Researcher: The target is a polymerase nucleotidyl transferase domain-containing protein from Candidatus Magasanikbacteria: MNIQVTQLKKRAIPTLKKYGVRGAFVFGSFSRGDFTKKSDVDLLIDFPPGASLFDAIGLQHELEKKLGRDVDVVSKRGIKPRFAKYIEGDLIRIL

The starting design is a 72-residue minibinder: MSEEKERRKEEIIRQLYDLLARLRDPDLDYDEAKEIRREIVKLVRKAMRQYPPDDDSYNPVFKEIWRVLQEQ

Predicted starting complex, target first:
Amino acid sequence: MNIQVTQLKKRAIPTLKKYGVRGAFVFGSFSRGDFTKKSDVDLLIDFPPGASLFDAIGLQHELEKKLGRDVDVVSKRGIKPRFAKYIEGDLIRIL
Amino acid sequence: MSEEKERRKEEIIRQLYDLLARLRDPDLDYDEAKEIRREIVKLVRKAMRQYPPDDDSYNPVFKEIWRVLQEQ
């Protein structure tokens, strides 16, 4: 796990736990280590049963504040098959 | 005033359904889908700020957005 993902994990964990998520993974440029100062943080989130759109939007908003970057929250259940190949090699579990 | 508020609400709902239709395009690449999701989030946040959570007019489109993002 690269140092930037380790620092991201430390900053994000309290918020992830607050929302009761069952799992969280970093992918994309942060996982690969080729991000820039303007890069989004891409997160795959395993939401608990009963979670709603408001939970997803609230989580994304709070993480953006904590991380000082745009965050893209993607539901683990919502990954289309054609995107799975793009993501699977990149996943780093942070929760 | 009331008419204009209802017109803006109807426009937001229409825009959300249009974005959902675009998100279902089988030819989207990952970055295109990401941009559409970001637009959806912006509009939902706008709706939530202007129309409090007890406004039932958004419930059908919010449920459909969540279904598309979770249960496809």

What does the site look like?

Modeller: The binder's second and third helices meet a hydrophobic target patch around Leu53, Phe54 and Ile57, an acidic area with Asp40, Asp42, Asp70 and Asp72, and an aromatic patch around Phe83. A binder loop reaches target Arg82. All structures and binding effects here are computed, with nothing measured.

Researcher: What does R24K/R37Y do? Binder Arg24 has no steady target contact, while Arg37 forms a salt bridge with target Asp72.

Modeller: It is predicted to be deleterious. Tyr37 only grazes the target. Binder Lys34 and Arg38 pair with target Asp72 instead, but apparently cannot compensate for the lost charge.

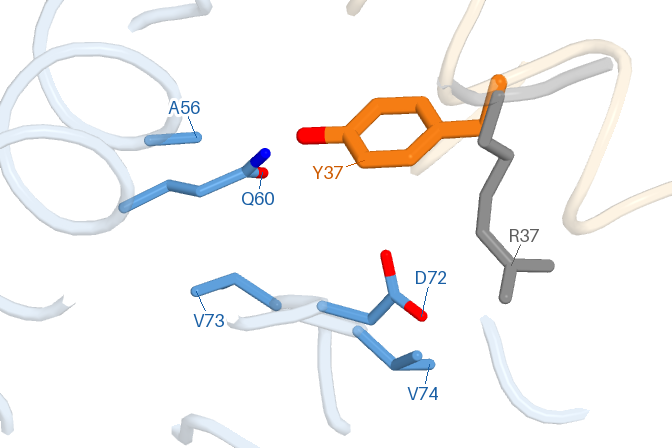
R37Y near target Ala56, Gln60, Asp72 and Val73, with the old side chain gray, the new one orange and target residues blue. Here and below, any dashes link polar atoms that lie close in one sampled model; the text follows the consensus of the predictions, so the two can differ.

Researcher: And R24Q/I65W? Binder Ile65 rests against target Leu53, and Arg24 is away from the interface.

Modeller: Affinity is expected to fall sharply, and no reliable bound arrangement emerges. Tryptophan may be too bulky here, though either edit could be responsible.

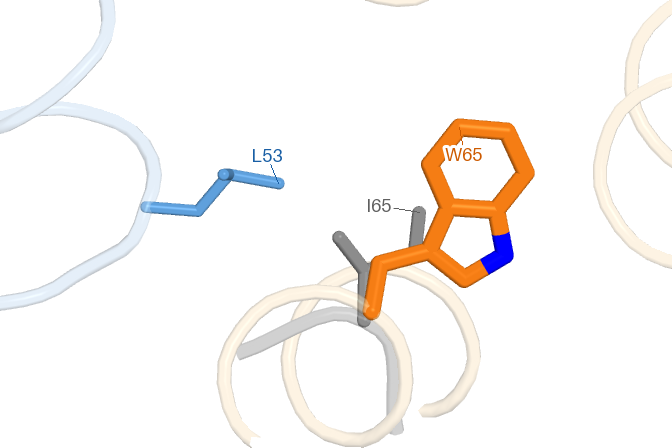
I65W beside target Leu53.

Researcher: In L28I/Q70E, binder Leu28 hydrogen-bonds through its backbone to target Arg82, and Gln70 hydrogen-bonds to target Ser75. What follows?

Modeller: The pair is predicted to be beneficial and becomes the template, the design that further edits build on. Both hydrogen bonds survive, and Glu70 adds packing and a salt bridge with target Arg77. That charge pairing is the likeliest reason, although the edits come together.

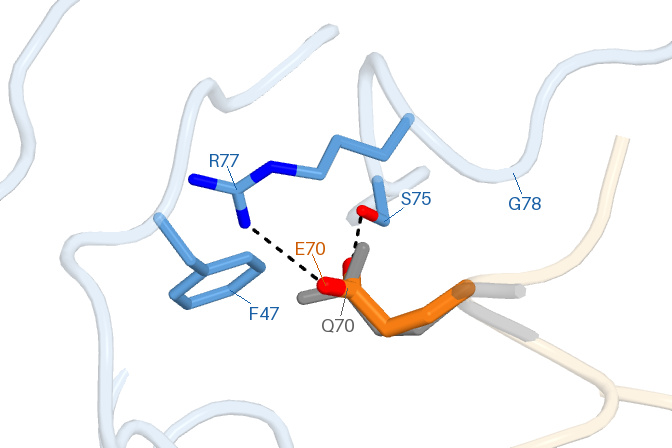
Q70E with target Phe47, Ser75, Arg77 and Gly78.

Researcher: What about V41S/F62A? Binder Val41 touches target Ile57, and Phe62 touches target Leu53.

Modeller: This is expected to enhance affinity, so both edits carry forward. Ser41 keeps its contact and adds a hydrogen bond to target Gln60, while Ala62 meets target Leu53 and Phe54. Smaller side chains may let the helices settle more comfortably.

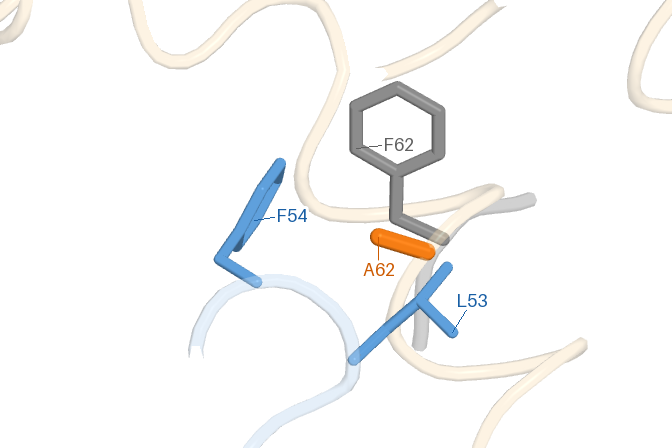
F62A against target Leu53 and Phe54.

Researcher: Consider K34Y/R45P. Binder Lys34 pairs with target Asp40 and Asp42 and leans on Asp72. Binder Arg45 lies across target Ile57 and His61, hydrogen-bonds to the latter and pairs with Glu64.

Modeller: It is predicted to be strongly deleterious, leaving the binder's placement uncertain. Both positive charges disappear, and proline probably disrupts the second helix.

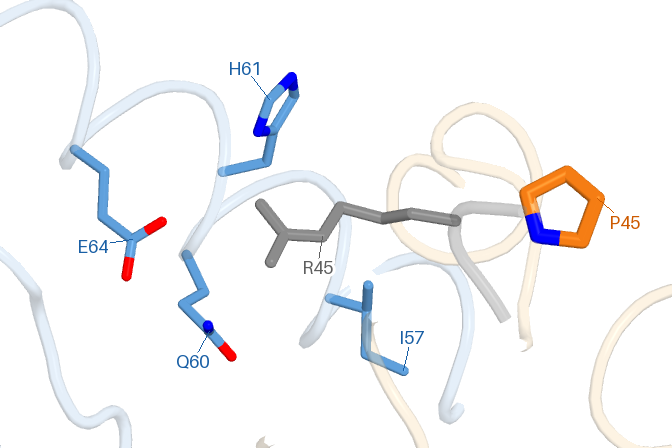
R45P overlaid on the template's pose, with target Ile57, Gln60, His61 and Glu64.

Researcher: How does I40Q/S41N fare? Binder Ile40 brushes target Leu53 and Ile57, and Ser41 contacts target Ile57 and Gln60.

Modeller: A large drop in affinity is expected, with no convincing complex. Glutamine may disturb hydrophobic packing, or asparagine may crowd a spot that accepts valine and serine.

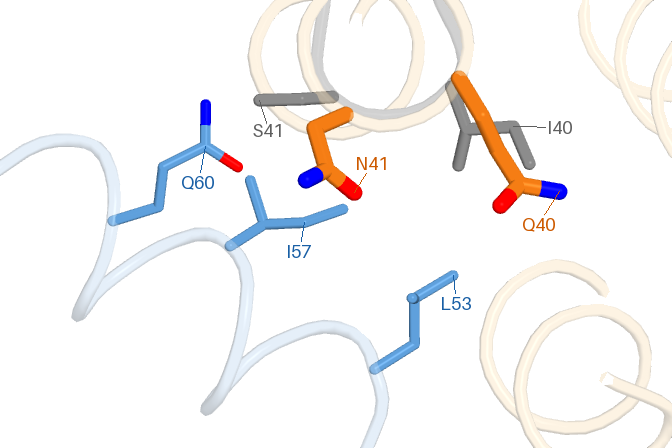
I40Q/S41N overlaid on the template's pose, with target Leu53, Ile57 and Gln60.

Researcher: What of R22Q/I28L/R38K? Binder Arg22 makes no lasting contact, Ile28 has the backbone bond to target Arg82, and Arg38 pairs with target Asp70.

Modeller: The variant is predicted to be neutral, so the template stays. Lys38 pairs with target Asp40 instead, suggesting that either positive side chain can find a partner here. The loop's bonds from positions 26 and 28 vanish, while binder Tyr30 gains one to target Asp72.

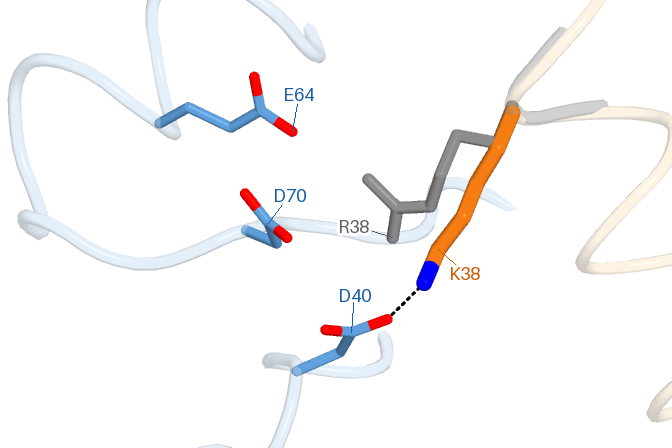
R38K among target Asp40, Glu64 and Asp70.

Researcher: And I28Y/R45Y? Binder Ile28 bonds to target Arg82, and Arg45 engages target Ile57, His61 and Glu64.

Modeller: That is expected to reduce affinity greatly. Tyr45 retains only packing on target His61, and the loop releases target Arg82. Since the previous variant tolerates losing those loop bonds, the missing arginine contacts are the stronger suspect.

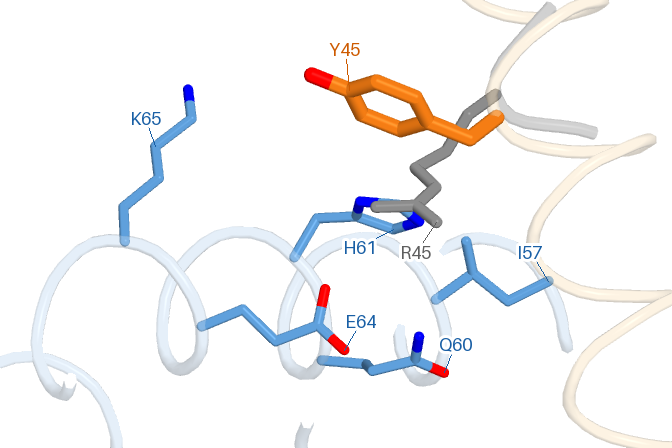
R45Y with target Ile57, Gln60, His61, Glu64 and Lys65.

Researcher: In P26Q/A62S, binder Pro26 has a backbone bond to target Arg82, and Ala62 sits against target Leu53 and Phe54. What happens?

Modeller: The prediction is deleterious, yet the contacts are unchanged and do not explain it. A hydroxyl may suit that greasy patch poorly, or the loop may miss proline's rigidity.

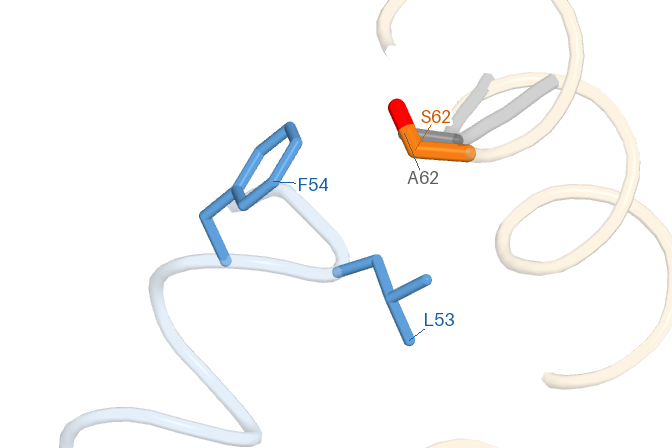
A62S against target Leu53 and Phe54.

Researcher: What about E3P/Y30W/Y58L? Binder Glu3 is off the interface, Tyr30 rests on target Phe83 and Tyr86, and Tyr58 skims target Phe54.

Modeller: Together they are predicted to be beneficial and form the new template. Trp30 keeps those partners and also reaches target Phe27, Val74, Ile79 and Ile87. Its larger ring probably fills this hydrophobic pocket better. Pro3 and Leu58 add no contacts, though their contribution cannot be excluded.

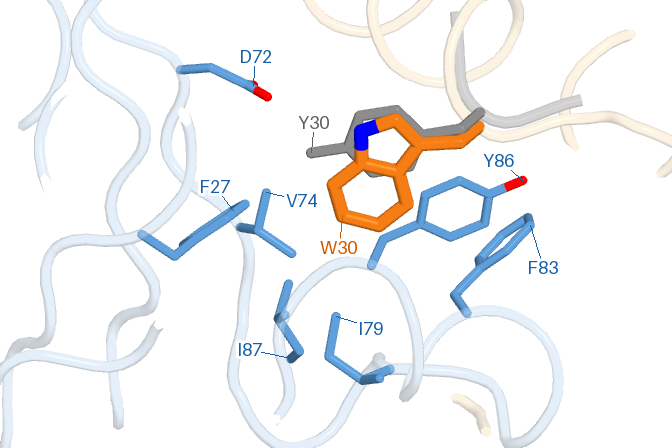
Y30W with target Phe27, Val74, Ile79, Phe83, Tyr86 and Ile87.

Researcher: And I28V/R37W? Binder Ile28 bonds to target Arg82, and Arg37 pairs with target Asp72.

Modeller: Affinity is expected to be much reduced. Val28 keeps its bond, and Trp37 packs against target Leu53, Ile57 and Gln60, hydrogen-bonding to Gln60 and the Val73 backbone. However, its salt bridge is gone, and binder Trp30 loses target Val74 and Ile79. The new contacts seem to come at the expense of more useful ones.

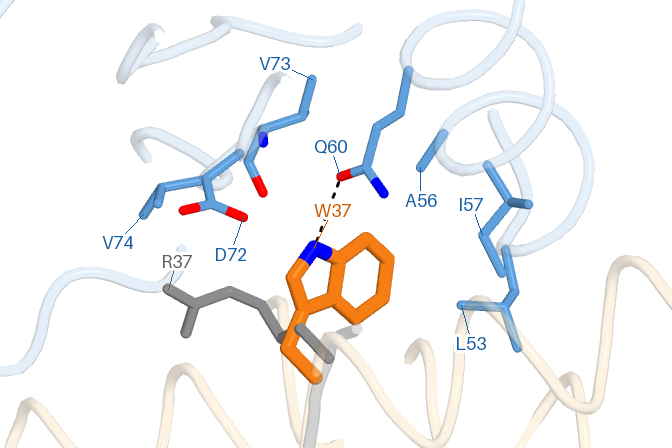
R37W with target Leu53, Ile57, Gln60, Asp72 and Val73.

Researcher: Take K34H/V44E/N59G. Binder Lys34 sits among target Asp40, Asp42 and Asp72, Val44 touches target Phe54 and Ile57, and Asn59 grazes target Phe54.

Modeller: This is predicted to be severely deleterious, and no dependable pose remains. Any edit could contribute: histidine is mostly uncharged, glutamate puts a charge against hydrophobic residues, and glycine tends to weaken helices.

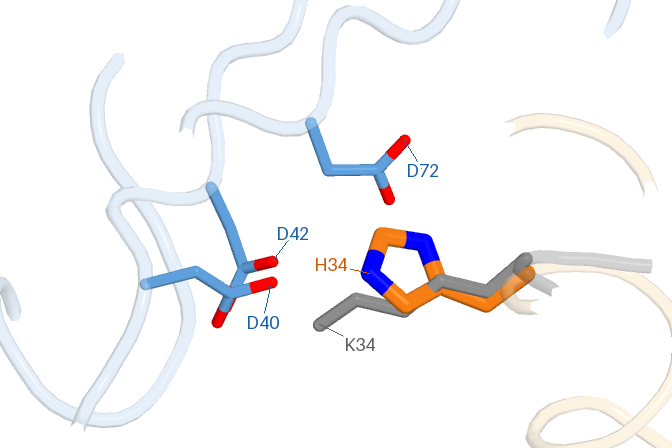
K34H overlaid on the template's pose, with target Asp40, Asp42 and Asp72.

Researcher: What does W30D/E71N do? Binder Trp30 fills the pocket around target Phe83, while Glu71 lightly touches target Arg77, Gly78 and Lys80.

Modeller: It is expected to reduce affinity. Asp30 still touches target Phe83 and pairs with target Arg82, but the other pocket contacts and the loop's backbone bonds disappear. An exposed salt bridge probably cannot replace a buried ring.

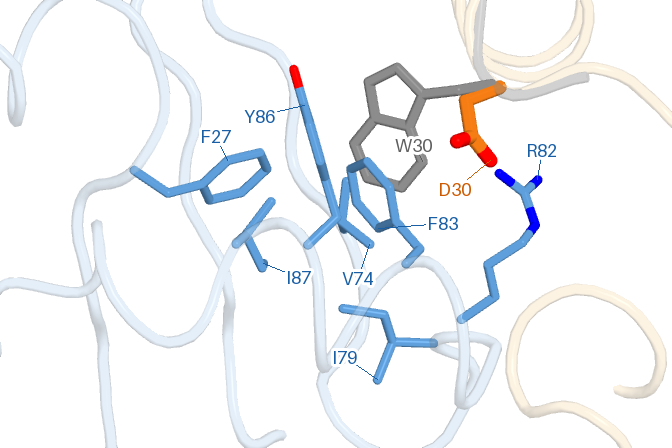
W30D with target Phe27, Ile79, Arg82, Phe83 and Tyr86.

Researcher: And I40M/E70K? Binder Ile40 brushes target Leu53 and Ile57, and Glu70 engages target Ser75 and Arg77.

Modeller: A strongly deleterious effect is predicted. Met40 has no steady contact, and Lys70 loses the hydrogen bond and salt bridge. Placing a positive charge near target Arg77 is a plausible cause, consistent with the earlier result for glutamate.

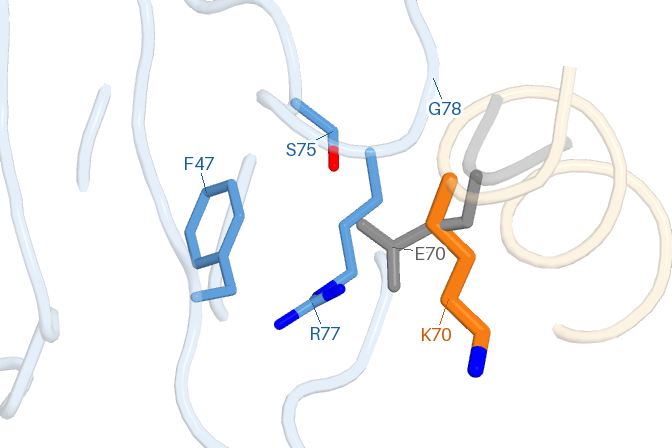
E70K with target Phe47, Ser75, Arg77 and Gly78.

Researcher: How about R38D/W66Y/L69H? Binder Arg38 now contacts target Glu64, Asp70 and the Val71 backbone. Binder Trp66 lies against target Phe47, Ala51, Ser52, Leu53 and Ala56, bonding to the Ala51 backbone. Binder Leu69 skims target Leu53, Ser75 and Gly78.

Modeller: These are expected to reduce affinity substantially. Asp38 sits near target Asp72, where repulsion is likely. Tyr66 bonds to target Ser75 but loses target Ala56 and the backbone bond, and His69 makes little contact. The blame cannot be assigned to one edit.

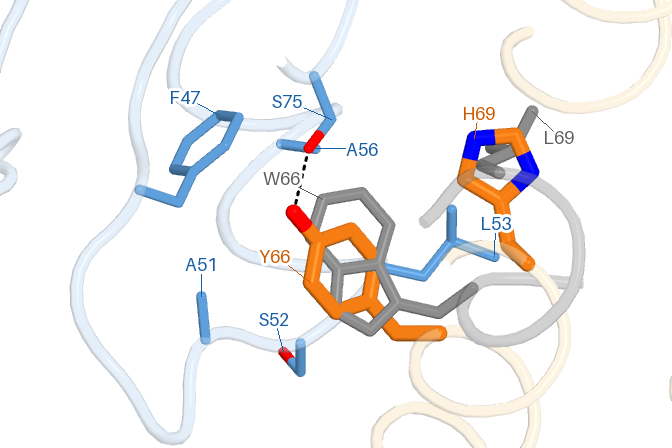
W66Y/L69H with target Phe47, Ala51, Ser52, Leu53, Ala56 and Ser75.

Researcher: What of D27N/R37E/V44F? Binder Asp27 grazes target Arg82, Arg37 pairs with target Asp72, and Val44 touches target Phe54 and Ile57.

Modeller: The variant is predicted to be highly deleterious. Phe44 adds contact with target Leu53, but Asn27 and Glu37 find no steady partner, and binder Lys34 loses target Asp40 and Asp72. Reversing a charge beside the acidic area probably outweighs any added packing.

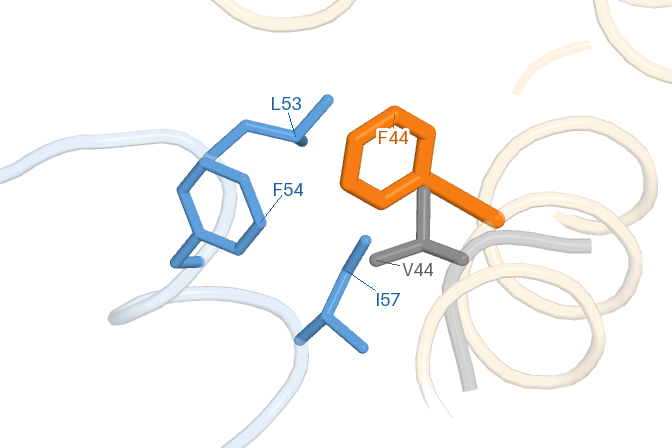
V44F against target Leu53, Phe54 and Ile57.

Researcher: Which design comes out best overall?

Modeller: The template carrying E3P/L28I/Y30W/V41S/Y58L/F62A/Q70E. It is expected to bind far better than the start, and its interface is predicted with confidence. Its sequence is: MSPEKERRKEEIIRQLYDLLARLRDPDIDWDEAKEIRREISKLVRKAMRQYPPDDDSLNPVAKEIWRVLEEQ

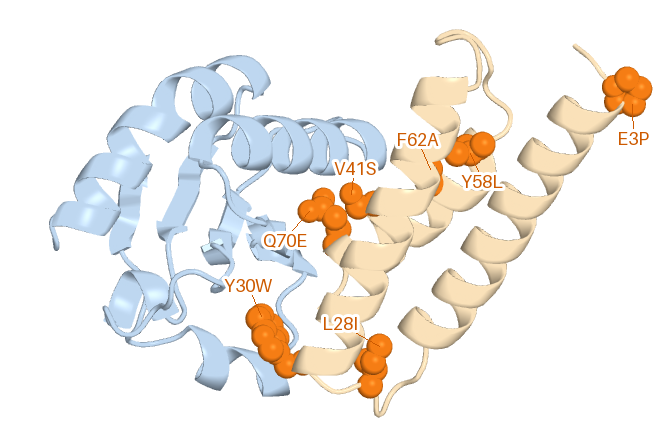
The final complex, target pale blue and binder pale orange, with side chains that differ from the start as orange spheres.

Researcher: So what does this target want from a binder?

Modeller: The predictions favor positive side chains at binder positions 34, 37, 38 and 45, facing the target's aspartates and Glu64, and glutamate at 70, facing target Arg77. They favor tryptophan at 30 for the pocket around target Phe83, and keeping Trp66 beside target Phe47. Around target Leu53, Phe54 and Ile57, they favor aliphatic residues in the binder, namely Ile40, Val44, Ala62 and Ile65, with a small Ser41 reaching target Gln60.

They disfavor reversing those charges, trading salt bridges for aromatic rings, putting proline within the second helix, and adding bulk or polarity against the hydrophobic patch. Because every variant combines edits, these preferences for individual positions remain inferences.